# Minibinder design against an Hcp1 family type VI secretion system effector from Rhodothermales

Target sequence: MPTPIYMSINDGSVQGSVDIAGREGTVEIIEMDHNVHIPTDIHSGRSSGVRQHGRMTVRAAIDKATPYLYKAVTEGETYDTVKFSFFQIDDTGTEVEYYTILIERVKVAEVKLDVPNVKNVEKEHYPHMVEYSFVYGKITWTWNDGTLEHTDDWVAAR

Starting binder sequence: SDSLDALMALSDEEFLSIFYAAMQRVLDARAASGDDDSSDYLSPEEMERLFERMLEEAERMQQ

The predicted pose of the binder on its target:
Amino acid sequence: MPTPIYMSINDGSVQGSVDIAGREGTVEIIEMDHNVHIPTDIHSGRSSGVRQHGRMTVRAAIDKATPYLYKAVTEGETYDTVKFSFFQIDDTGTEVEYYTILIERVKVAEVKLDVPNVKNVEKEHYPHMVEYSFVYGKITWTWNDGTLEHTDDWVAAR
Amino acid sequence: SDSLDALMALSDEEFLSIFYAAMQRVLDARAASGDDDSSDYLSPEEMERLFERMLEEAERMQQ
């Protein structure tokens, strides 16, 4: 049974609706789509540039953070950090954080709401209607046992 | 602004209730227009109207 990802916006300055001890004010995320790739020139057969980072795109339920994130798109607001925390259930049945992704120098590129395909909207039918897309200058992946961590400050590298 | 504060003052249940009511108004407006260009997503204009409606209702609930 997968556990959700918890998104902390700008070290909690924008509050989501999560009310779990130790995770208060985060946003519950159910899907993440992200990539990093190196463009390849098909005519020369060489890699034709430096790595490029795709947007960090996530799917969530509507919550109190949503109006603030929408405002951030329309006003061009920048966040210092957005952190995604991944949890798993250990042998005692306790949820423990095991993996994090931290993005820095973040802008909200897009907020999208799904259009329900029914005549009447009931909240239990469409719990995860929001997609947030972020662009960032720096990303850090960390396995919380401390043995694996990688940082890519890819905007500043040029 | 004061209007976003009104949204934050709501319980989670109240927030979701006004969200779904505002979304229903968007769907009703699409149906009434007969417009067949509906996307799988709300347009920017629909998003703005939805959040404006939510803010109005939140303020009404405050008094």
């Amino acid at each position: 049974m997968p556990t959700p990802i918890y998104m902390s916006i700008n070290d909690g300055s924008v509050q989501g609706s999560v009310d779990i001890a130790g995770r208060e004010g985060t946003v519950e995320i159910i899907e993440m789509d992200h990539n990093v790739h190196i463009p390849t020139d098909i005519h020369s057969g060489r890699s034709s540039g430096v790595r490029q980072h795709g947007r960090m795109t996530v799917r969530a339920a509507i919550d109190k953070a949503t109006p603030y994130l929408y405002k951030a798109v329309t006003e061009g607001e920048t966040y210092d950090t957005v952190k995604f925390s991944f949890f798993q259930i250990d042998d005692t049945g306790t949820e423990v954080e095991y993996y994090t992704i931290l993005i820095e120098r973040v802008k909200v590129a897009e907020v999208k709401l799904d259009v329900p395909n029914v005549k009447n909207v009931e909240k239990e039918h469409y719990p995860h209607m929001v997609e947030y897309s972020f662009v960032y200058g720096k990303i850090t992946w960390t396995w919380n046992d401390g043995t694996l961590e990688h940082t890519d400050d890819w905007v500043a590298a040029r | 602004s004061d209007s976003l504060d009104a949204l934050m003052a709501l319980s989670d249940e109240e927030f979701l209730s006004i969200f779904y009511a505002a979304m229903q108004r968007v769907l009703d407006a699409r149906a009434a227009s007969g417009d067949d260009d509906s996307s799988d997503y709300l347009s920017p204009e629909e998003m703005e109207r939805l959040f404006e409606r939510m803010l109005e209702e939140a303020e009404r609930m405050q008094q």

Every structure and binding effect described here is predicted by computation rather than measured.

## 1. L7K/L16M

The starting binder is the first baseline. Its L7 rests against target P67, while L16 only grazes target I62 and K123. Following L7K/L16M, the complex is predicted to be far less stable, and the baseline stays.

The mutant has no reliable docked position. A charged lysine probably suits the nonpolar proline ring poorly, although this pair cannot separate the two changes.

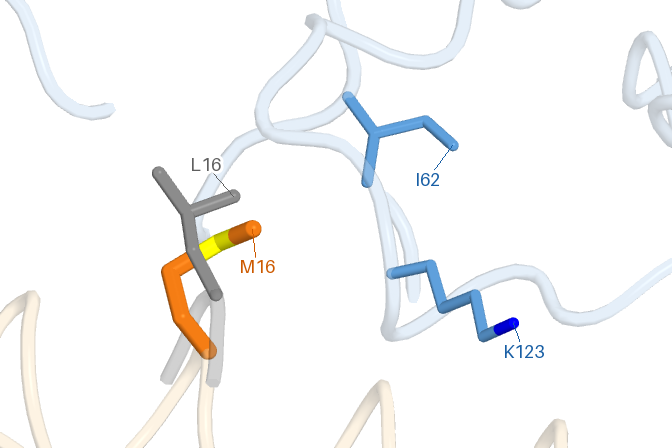
L16M near target I62 and K123, with the old side chain gray, the new one orange and target residues blue. Here and below, any dashes link polar atoms that lie close in one sampled model; the description keeps to bonds found in a majority of the models.

## 2. F19Y/S39A

Binder F19, in the first helix, lies against target I62 and M129, and loop residue S39 brushes target V115. The predicted verdict on F19Y/S39A is an improved binder, which becomes the baseline.

Y19 keeps the I62 contact and now packs against and hydrogen-bonds to target H128. A39 remains peripheral, and binder Q24 gains packing with target V121. Tyrosine plausibly suits a site with both nonpolar and polar partners, but its contribution is not isolated.

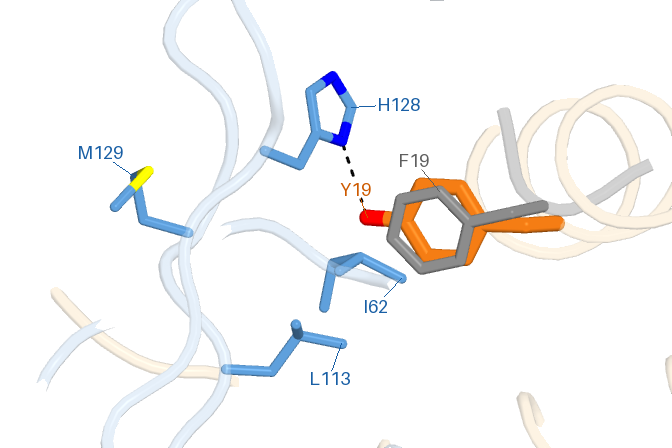
F19Y with target I62, L113, H128 and M129.

## 3. Y19F/Y20R

Binder Y19 contacts target I62 and H128, and its neighbor Y20 lies against target V121 and H128. The predicted effect of Y19F/Y20R on binding is about neutral, so the baseline is retained.

F19 gives up the hydrogen bond but packs against target I62, L113 and H128. R20 still meets V121 and hydrogen-bonds to the backbone of target E124. The Y19 hydroxyl therefore seems dispensable, at least when these new contacts can compensate.

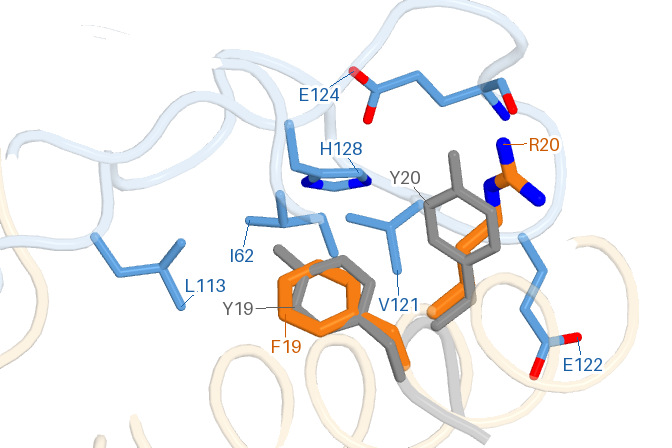
Y19F/Y20R with target I62, L113, V121, E122, E124 and H128.

## 4. D2L/M8A/P44M

Binder D2 has no lasting target contact. M8 touches target Y68 and makes a backbone hydrogen bond to K64, while P44, in the second helix, skims target Y70. After D2L/M8A/P44M, the binder is expected to bind tighter, and all three changes enter the baseline.

L2 packs against target K71 and makes a backbone hydrogen bond to E75. A8 keeps the K64 bond but loses Y68, M44 grazes Y70 and T74, and binder Y41 gains target L113. Engaging the N-terminus may help, though no change can be credited alone.

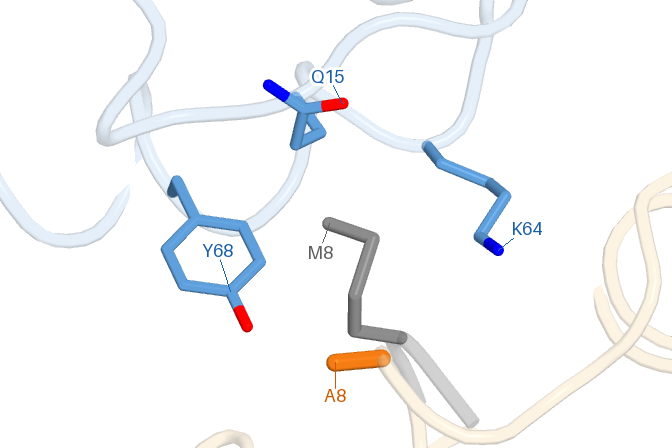
M8A with target Q15, K64 and Y68.

## 5. L2Q/Y19V/M23H

Binder L2 meets target K71 and E75, Y19 meets I62 and H128, and M23 lies against L113 and P116. Following L2Q/Y19V/M23H, the modelled complex is much less stable, and the mutant is dropped.

No dependable pose emerges. Valine lacks the reach of an aromatic ring, and histidine brings polar atoms to a nonpolar patch. Either could undermine the first helix's fit, and glutamine may add to the cost.

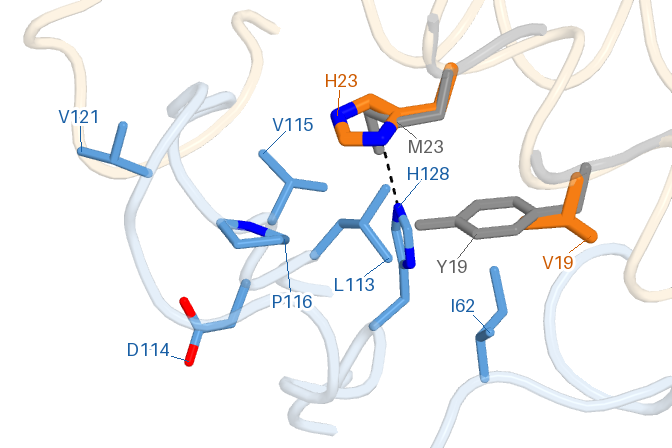
Y19V/M23H with target I62, L113, D114, V115, P116, V121 and H128.

## 6. S3D/L4V/D40K

Binder S3 has no steady partner, L4 sits against target P67, Y68 and K71, and D40 pairs backbone to backbone with target V115. The S3D/L4V/D40K mutant is predicted to be a roughly equivalent binder, leaving the baseline unchanged.

D3 stays free, V4 keeps the same partners, and K40 preserves the pairing, which likely explains why reversing its charge is tolerated. Binder L2 trades target K71 and E75 for Y70, so its particular contacts appear replaceable.

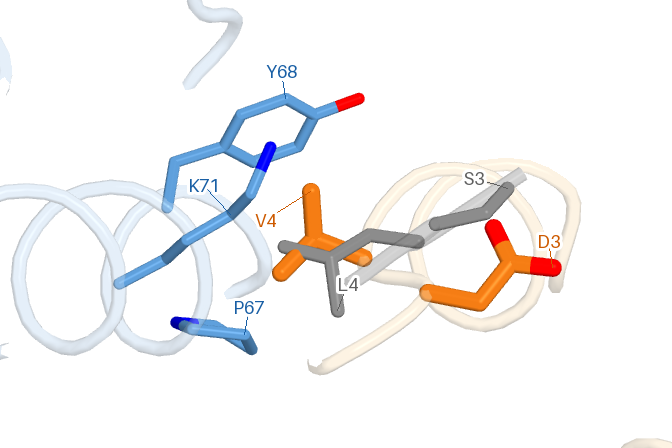
S3D/L4V near target P67, Y68 and K71.

## 7. L16N/A39E/Y41M

Binder L16 and A39 lightly touch target I62 and V115 respectively, while Y41 spans target K112, L113 and D114. The computed effect of L16N/A39E/Y41M on binding is unfavorable, and the baseline stands.

N16 has no steady contact, E39 remains marginal, and M41 keeps only K112. Binder D12 swaps a hydrogen bond to target S17 for a salt bridge to K64, and A8 loses its K64 bond. Losing the broad ring at position 41 is a plausible cause, as is making position 16 polar.

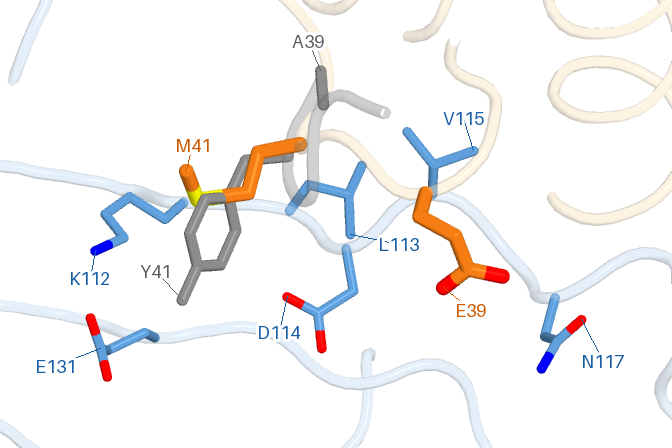
A39E/Y41M with target K112, L113, D114, V115, N117 and E131.

## 8. Y19W/A39Q/E48I

Binder Y19 packs against target I62 and H128 and hydrogen-bonds to the latter. A39 skims target V115, and E48 skims Y70. After Y19W/A39Q/E48I, the binder is expected to bind more loosely, so nothing is carried forward.

W19 contacts target I62, T66 and L113 and still bonds to H128, while Q39 and I48 stay peripheral. Binder F51 loses T66, suggesting that the larger ring crowds it, though the other changes may also contribute.

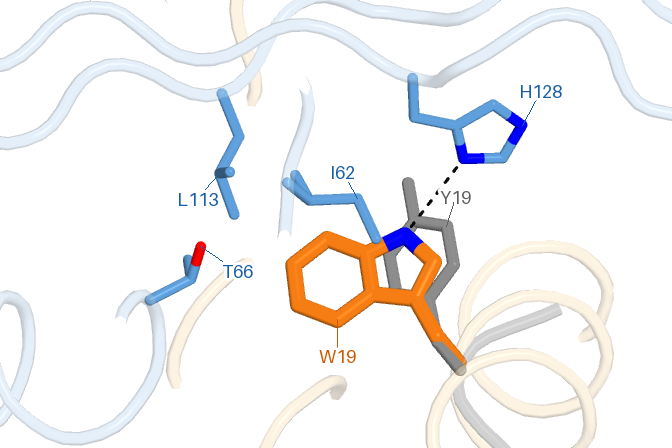
Y19W with target I62, T66, L113 and H128.

## 9. S1R/Q24W/E48F

Binder Q24 hydrogen-bonds to the backbone of target K119 and V121 and also packs against V121. S1 just reaches target E75, and E48 just reaches Y70. Following S1R/Q24W/E48F, predicted complex stability falls sharply, and the baseline is kept.

W24 merely brushes target V118, and R1 and F48 make only glancing contacts. Binder L2 loses target K71 and E75, and A8 loses K64. The likeliest cost is the glutamine amide, whose bonds to the target loop tryptophan does not reproduce.

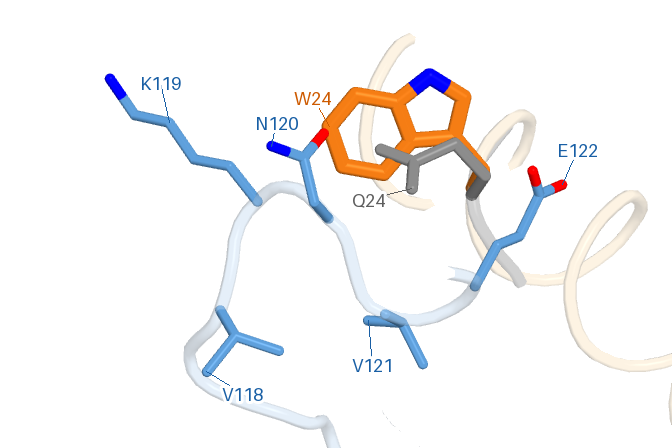
Q24W with target V118, K119, N120, V121 and E122.

## 10. D12W/L42Y

Binder D12 hydrogen-bonds to target S17. L42 pairs its backbone with target L113 and rests against V115. The predicted verdict on D12W/L42Y is a severely impaired binder, and it is set aside.

Its placement on the target is uncertain. Tryptophan replaces a small acid at a polar site, while tyrosine may be too bulky to preserve the backbone pairing. Either could be responsible.

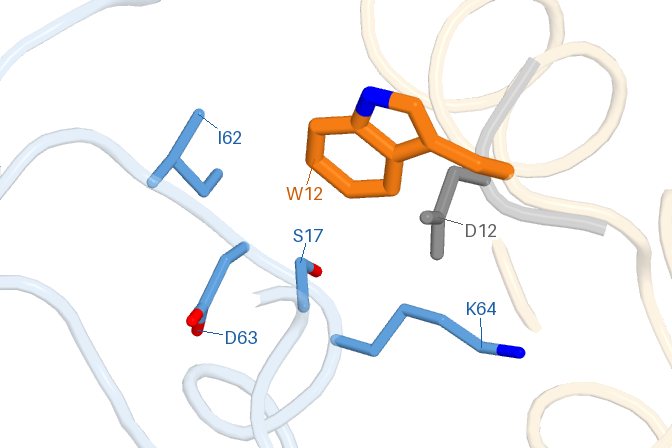
D12W with target S17, I62, D63 and K64.

## 11. L4I/F15D

Binder L4 contacts target P67, Y68 and K71, and F15 covers target D63, K64 and P67. The predicted effect of L4I/F15D on binding is strongly unfavorable, so the baseline remains.

No convincing pose is found. Since valine is tolerated at position 4 in mutant 6, F15D is the stronger suspect. It removes a large packing surface and would put a negative charge near target D63.

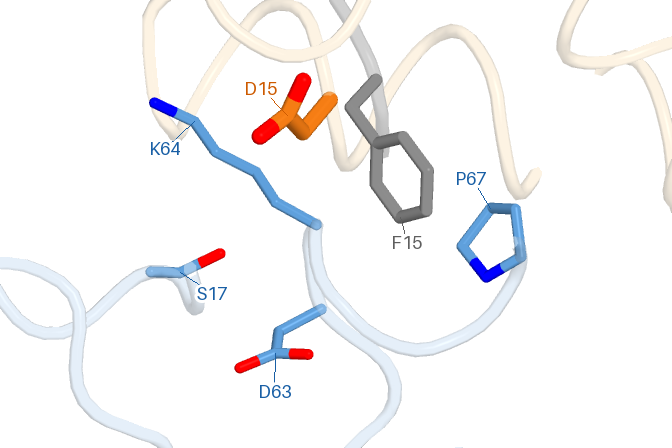
F15D with target S17, D63, K64 and P67.

## 12. R30K/E48D/L50Y

Binder R30, E48 and L50 only graze target V115, Y70 and L113 respectively. After R30K/E48D/L50Y, the binder is expected to bind far more loosely, and the changes are discarded.

The mutant lacks a reliable pose, which these light contacts do not explain. Aspartate favors helices less than glutamate, and tyrosine may disturb the binder's own packing, so the cost could lie in its fold.

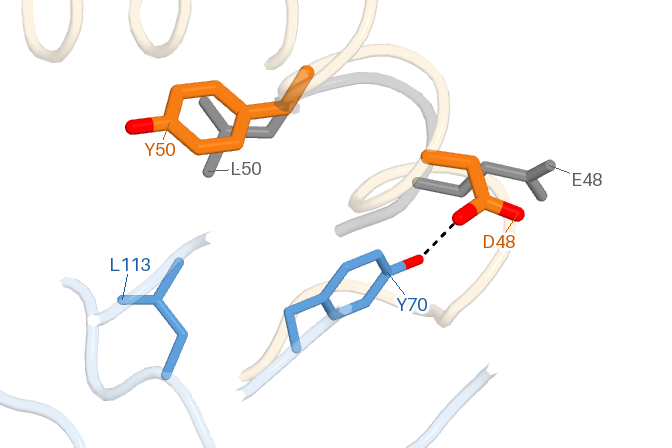
E48D/L50Y with target Y70 and L113.

## 13. L27N/M47N

Binder L27 lies against target P116, and M47 reaches target Y70, V111 and L113. Following L27N/M47N, the complex is predicted to be much less stable, and the baseline holds.

Docking becomes uncertain. Each helix exchanges a hydrophobic contact residue for a short polar amide, which probably cannot cover these surfaces or find hydrogen-bond partners there.

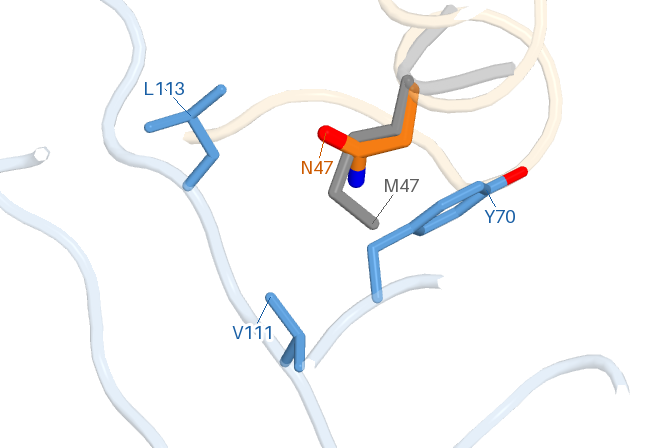
M47N laid onto the baseline pose, with target Y70, V111 and L113.

## 14. L16F/E48V/L50R

Binder L16, E48 and L50 sit at the fringe of the interface, near target I62, Y70 and L113 respectively. The L16F/E48V/L50R mutant is predicted to be a greatly impaired binder and is not adopted.

There is no trustworthy pose, and the old contacts offer little explanation. Extra bulk at position 16 or charge at position 50 might disrupt how the binder's helices fit together.

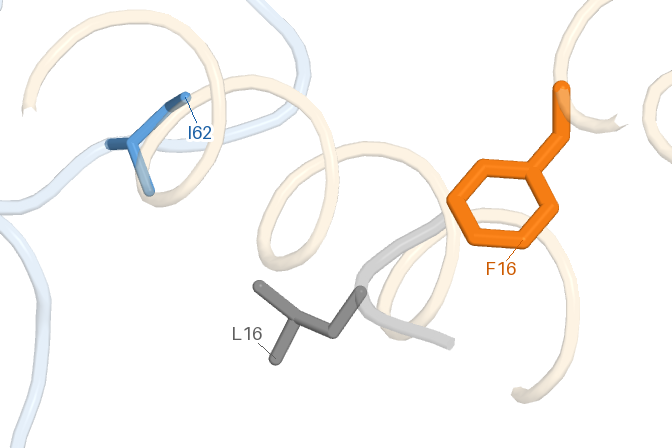
L16F laid onto the baseline pose, beside target I62.

## 15. D12E/F51M

Binder D12 bonds to target S17, while F51 packs against target T66, P67 and Y70. The computed effect of D12E/F51M on binding is essentially nil, and the baseline is unchanged.

E12 keeps the S17 hydrogen bond. M51 retains P67 and Y70 but not T66, and binder M47 loses target V111. Preserving an acid at position 12 and a sizeable hydrophobic side chain at 51 appears sufficient.

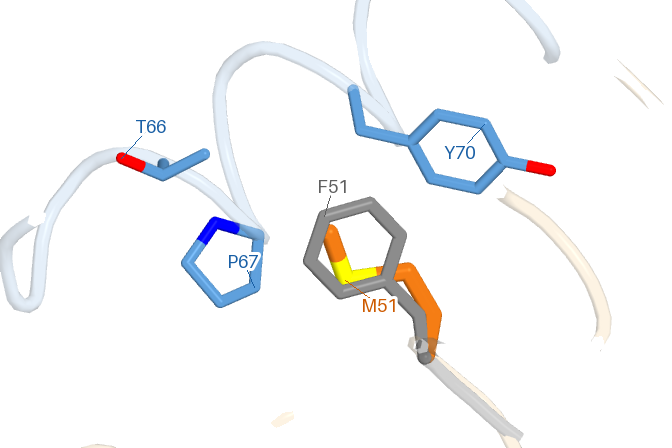
F51M with target T66, P67 and Y70.

## 16. S1P/L27R/E48L

Binder L27 packs against target P116, while S1 and E48 brush target E75 and Y70 respectively. After S1P/L27R/E48L, the binder is expected to bind more loosely, so the baseline stays.

R27 shifts to target V115, P1 has no steady contact, and L48 makes a backbone hydrogen bond to Y70. Binder L2 loses its packing with target K71, and A8 its bond to K64. Leucine may suit the P116 ring better than arginine does, but the change is not isolated.

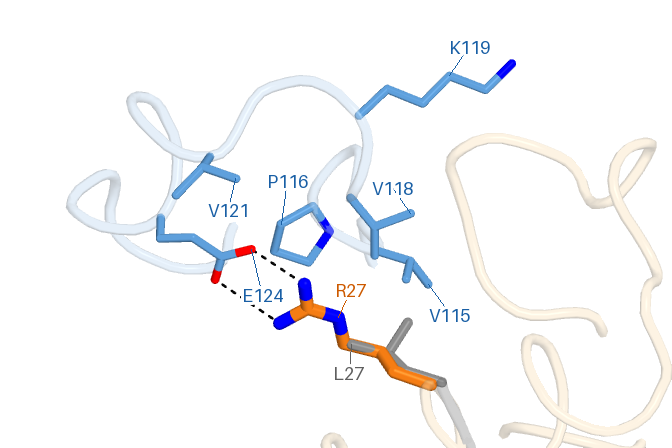
L27R with target V115, P116, V118, K119, V121 and E124.

## 17. E48V/L50I

In the second helix, binder E48 lightly touches target Y70, and L50 lightly touches L113. Following E48V/L50I, the modelled complex is less stable, and neither change is kept.

Both new residues remain marginal. Binder M47 loses target V111, while L42 gains packing with L113. Valine and isoleucine branch close to the backbone and favor helices less than the residues they replace, which may unsettle this segment.

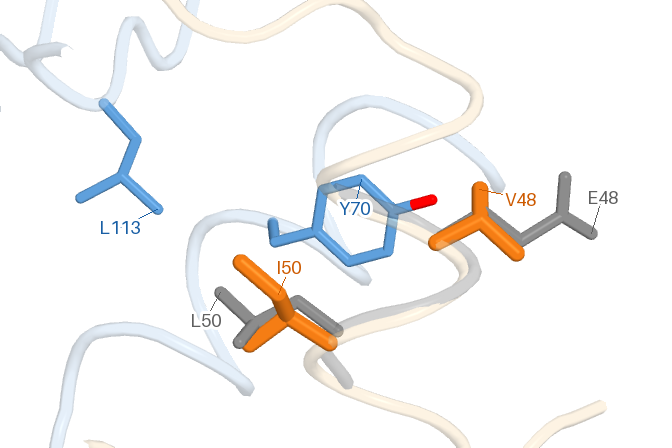
E48V/L50I with target Y70 and L113.

## 18. L7G/L27M/L42Q

Binder L7 and L27 rest against target P67 and P116 respectively, and L42 contacts V115 while pairing with the L113 backbone. The predicted verdict on L7G/L27M/L42Q is a much weaker binder, and the baseline is retained.

No reliable pose remains. Glycine removes a packing side chain and glutamine makes another polar. Both seem likelier causes than the milder L27M.

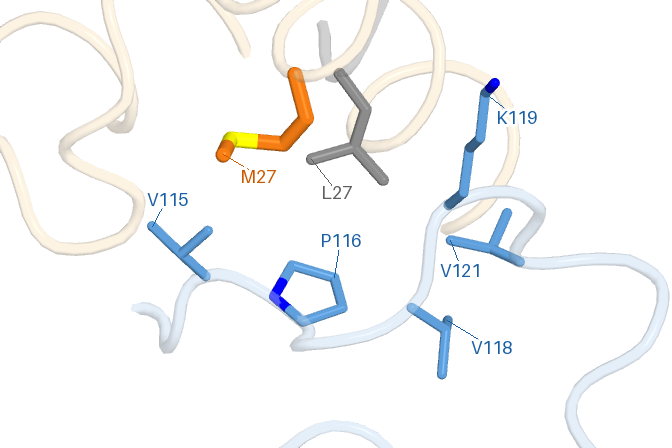
L27M laid onto the baseline pose, with target V115, P116, V118, K119 and V121.

## 19. A9P/L16M

Binder A9, in the loop before the first helix, has no steady target contact, and L16 grazes target I62. The predicted effect of A9P/L16M on binding is favorable, and this mutant becomes the baseline.

P9 stays free and M16 still only grazes I62. Binder L2 gains target Y70, D12 trades S17 for a salt bridge to K64, A8 loses K64, and M23 loses L113. Similar shifts occur in losing mutants, so the contacts do not explain the gain. Proline may stiffen the loop. The presence of L16M here also points to L7K as the main liability in mutant 1.

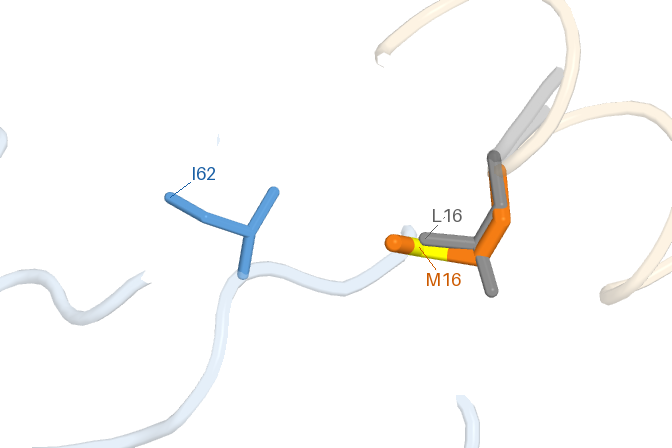
L16M beside target I62.

## The resulting design

The best design carries D2L/M8A/A9P/L16M/F19Y/S39A/P44M. It is predicted to bind far better than the starting binder, with a confidently modelled interface.

Final binder sequence: SLSLDALAPLSDEEFMSIYYAAMQRVLDARAASGDDDSADYLSMEEMERLFERMLEEAERMQQ

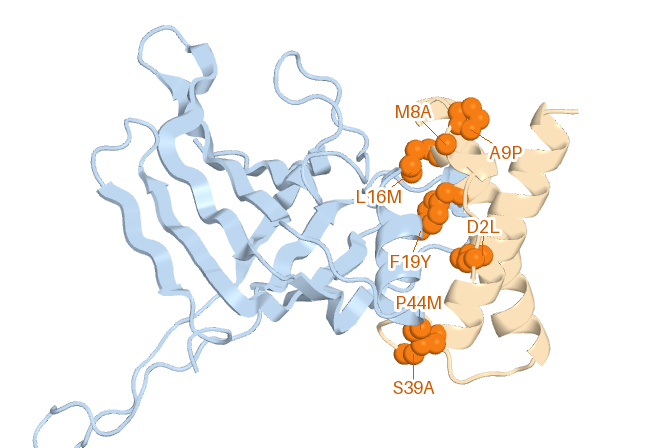
The final complex, with the target pale blue, the binder pale orange and side chains that differ from the start shown as orange spheres.

## What the predictions favor

The predictions favor hydrophobic coverage of the target's T66–K71 helical face by binder L2, L4, L7, F15, M47 and F51, with valine tolerated at 4 and methionine at 51. Along the binder's first helix, they favor tyrosine or phenylalanine at 19 against target I62 and H128, tyrosine or arginine at 20 against V121, and nonpolar M23 and L27 against P116.

The favored polar contacts are an acid at binder position 12 near target K64 or S17, the Q24 amide bonding to the target's K119 and V121 backbone, and backbone pairing of binder 40 and 42 with target V115 and L113. Position 40 tolerates either charge, while Y41 and L42 supply packing and are best kept.

Because every mutant combines changes, the cautions are inferences. The predictions argue against polar or charged residues at binder 7, 15, 23, 27, 42 and 47, tryptophan at 12, 19 or 24, and valine at 19. Binder E48 and L50 also merit keeping despite their light contacts, since every mutant that alters either is predicted to bind worse.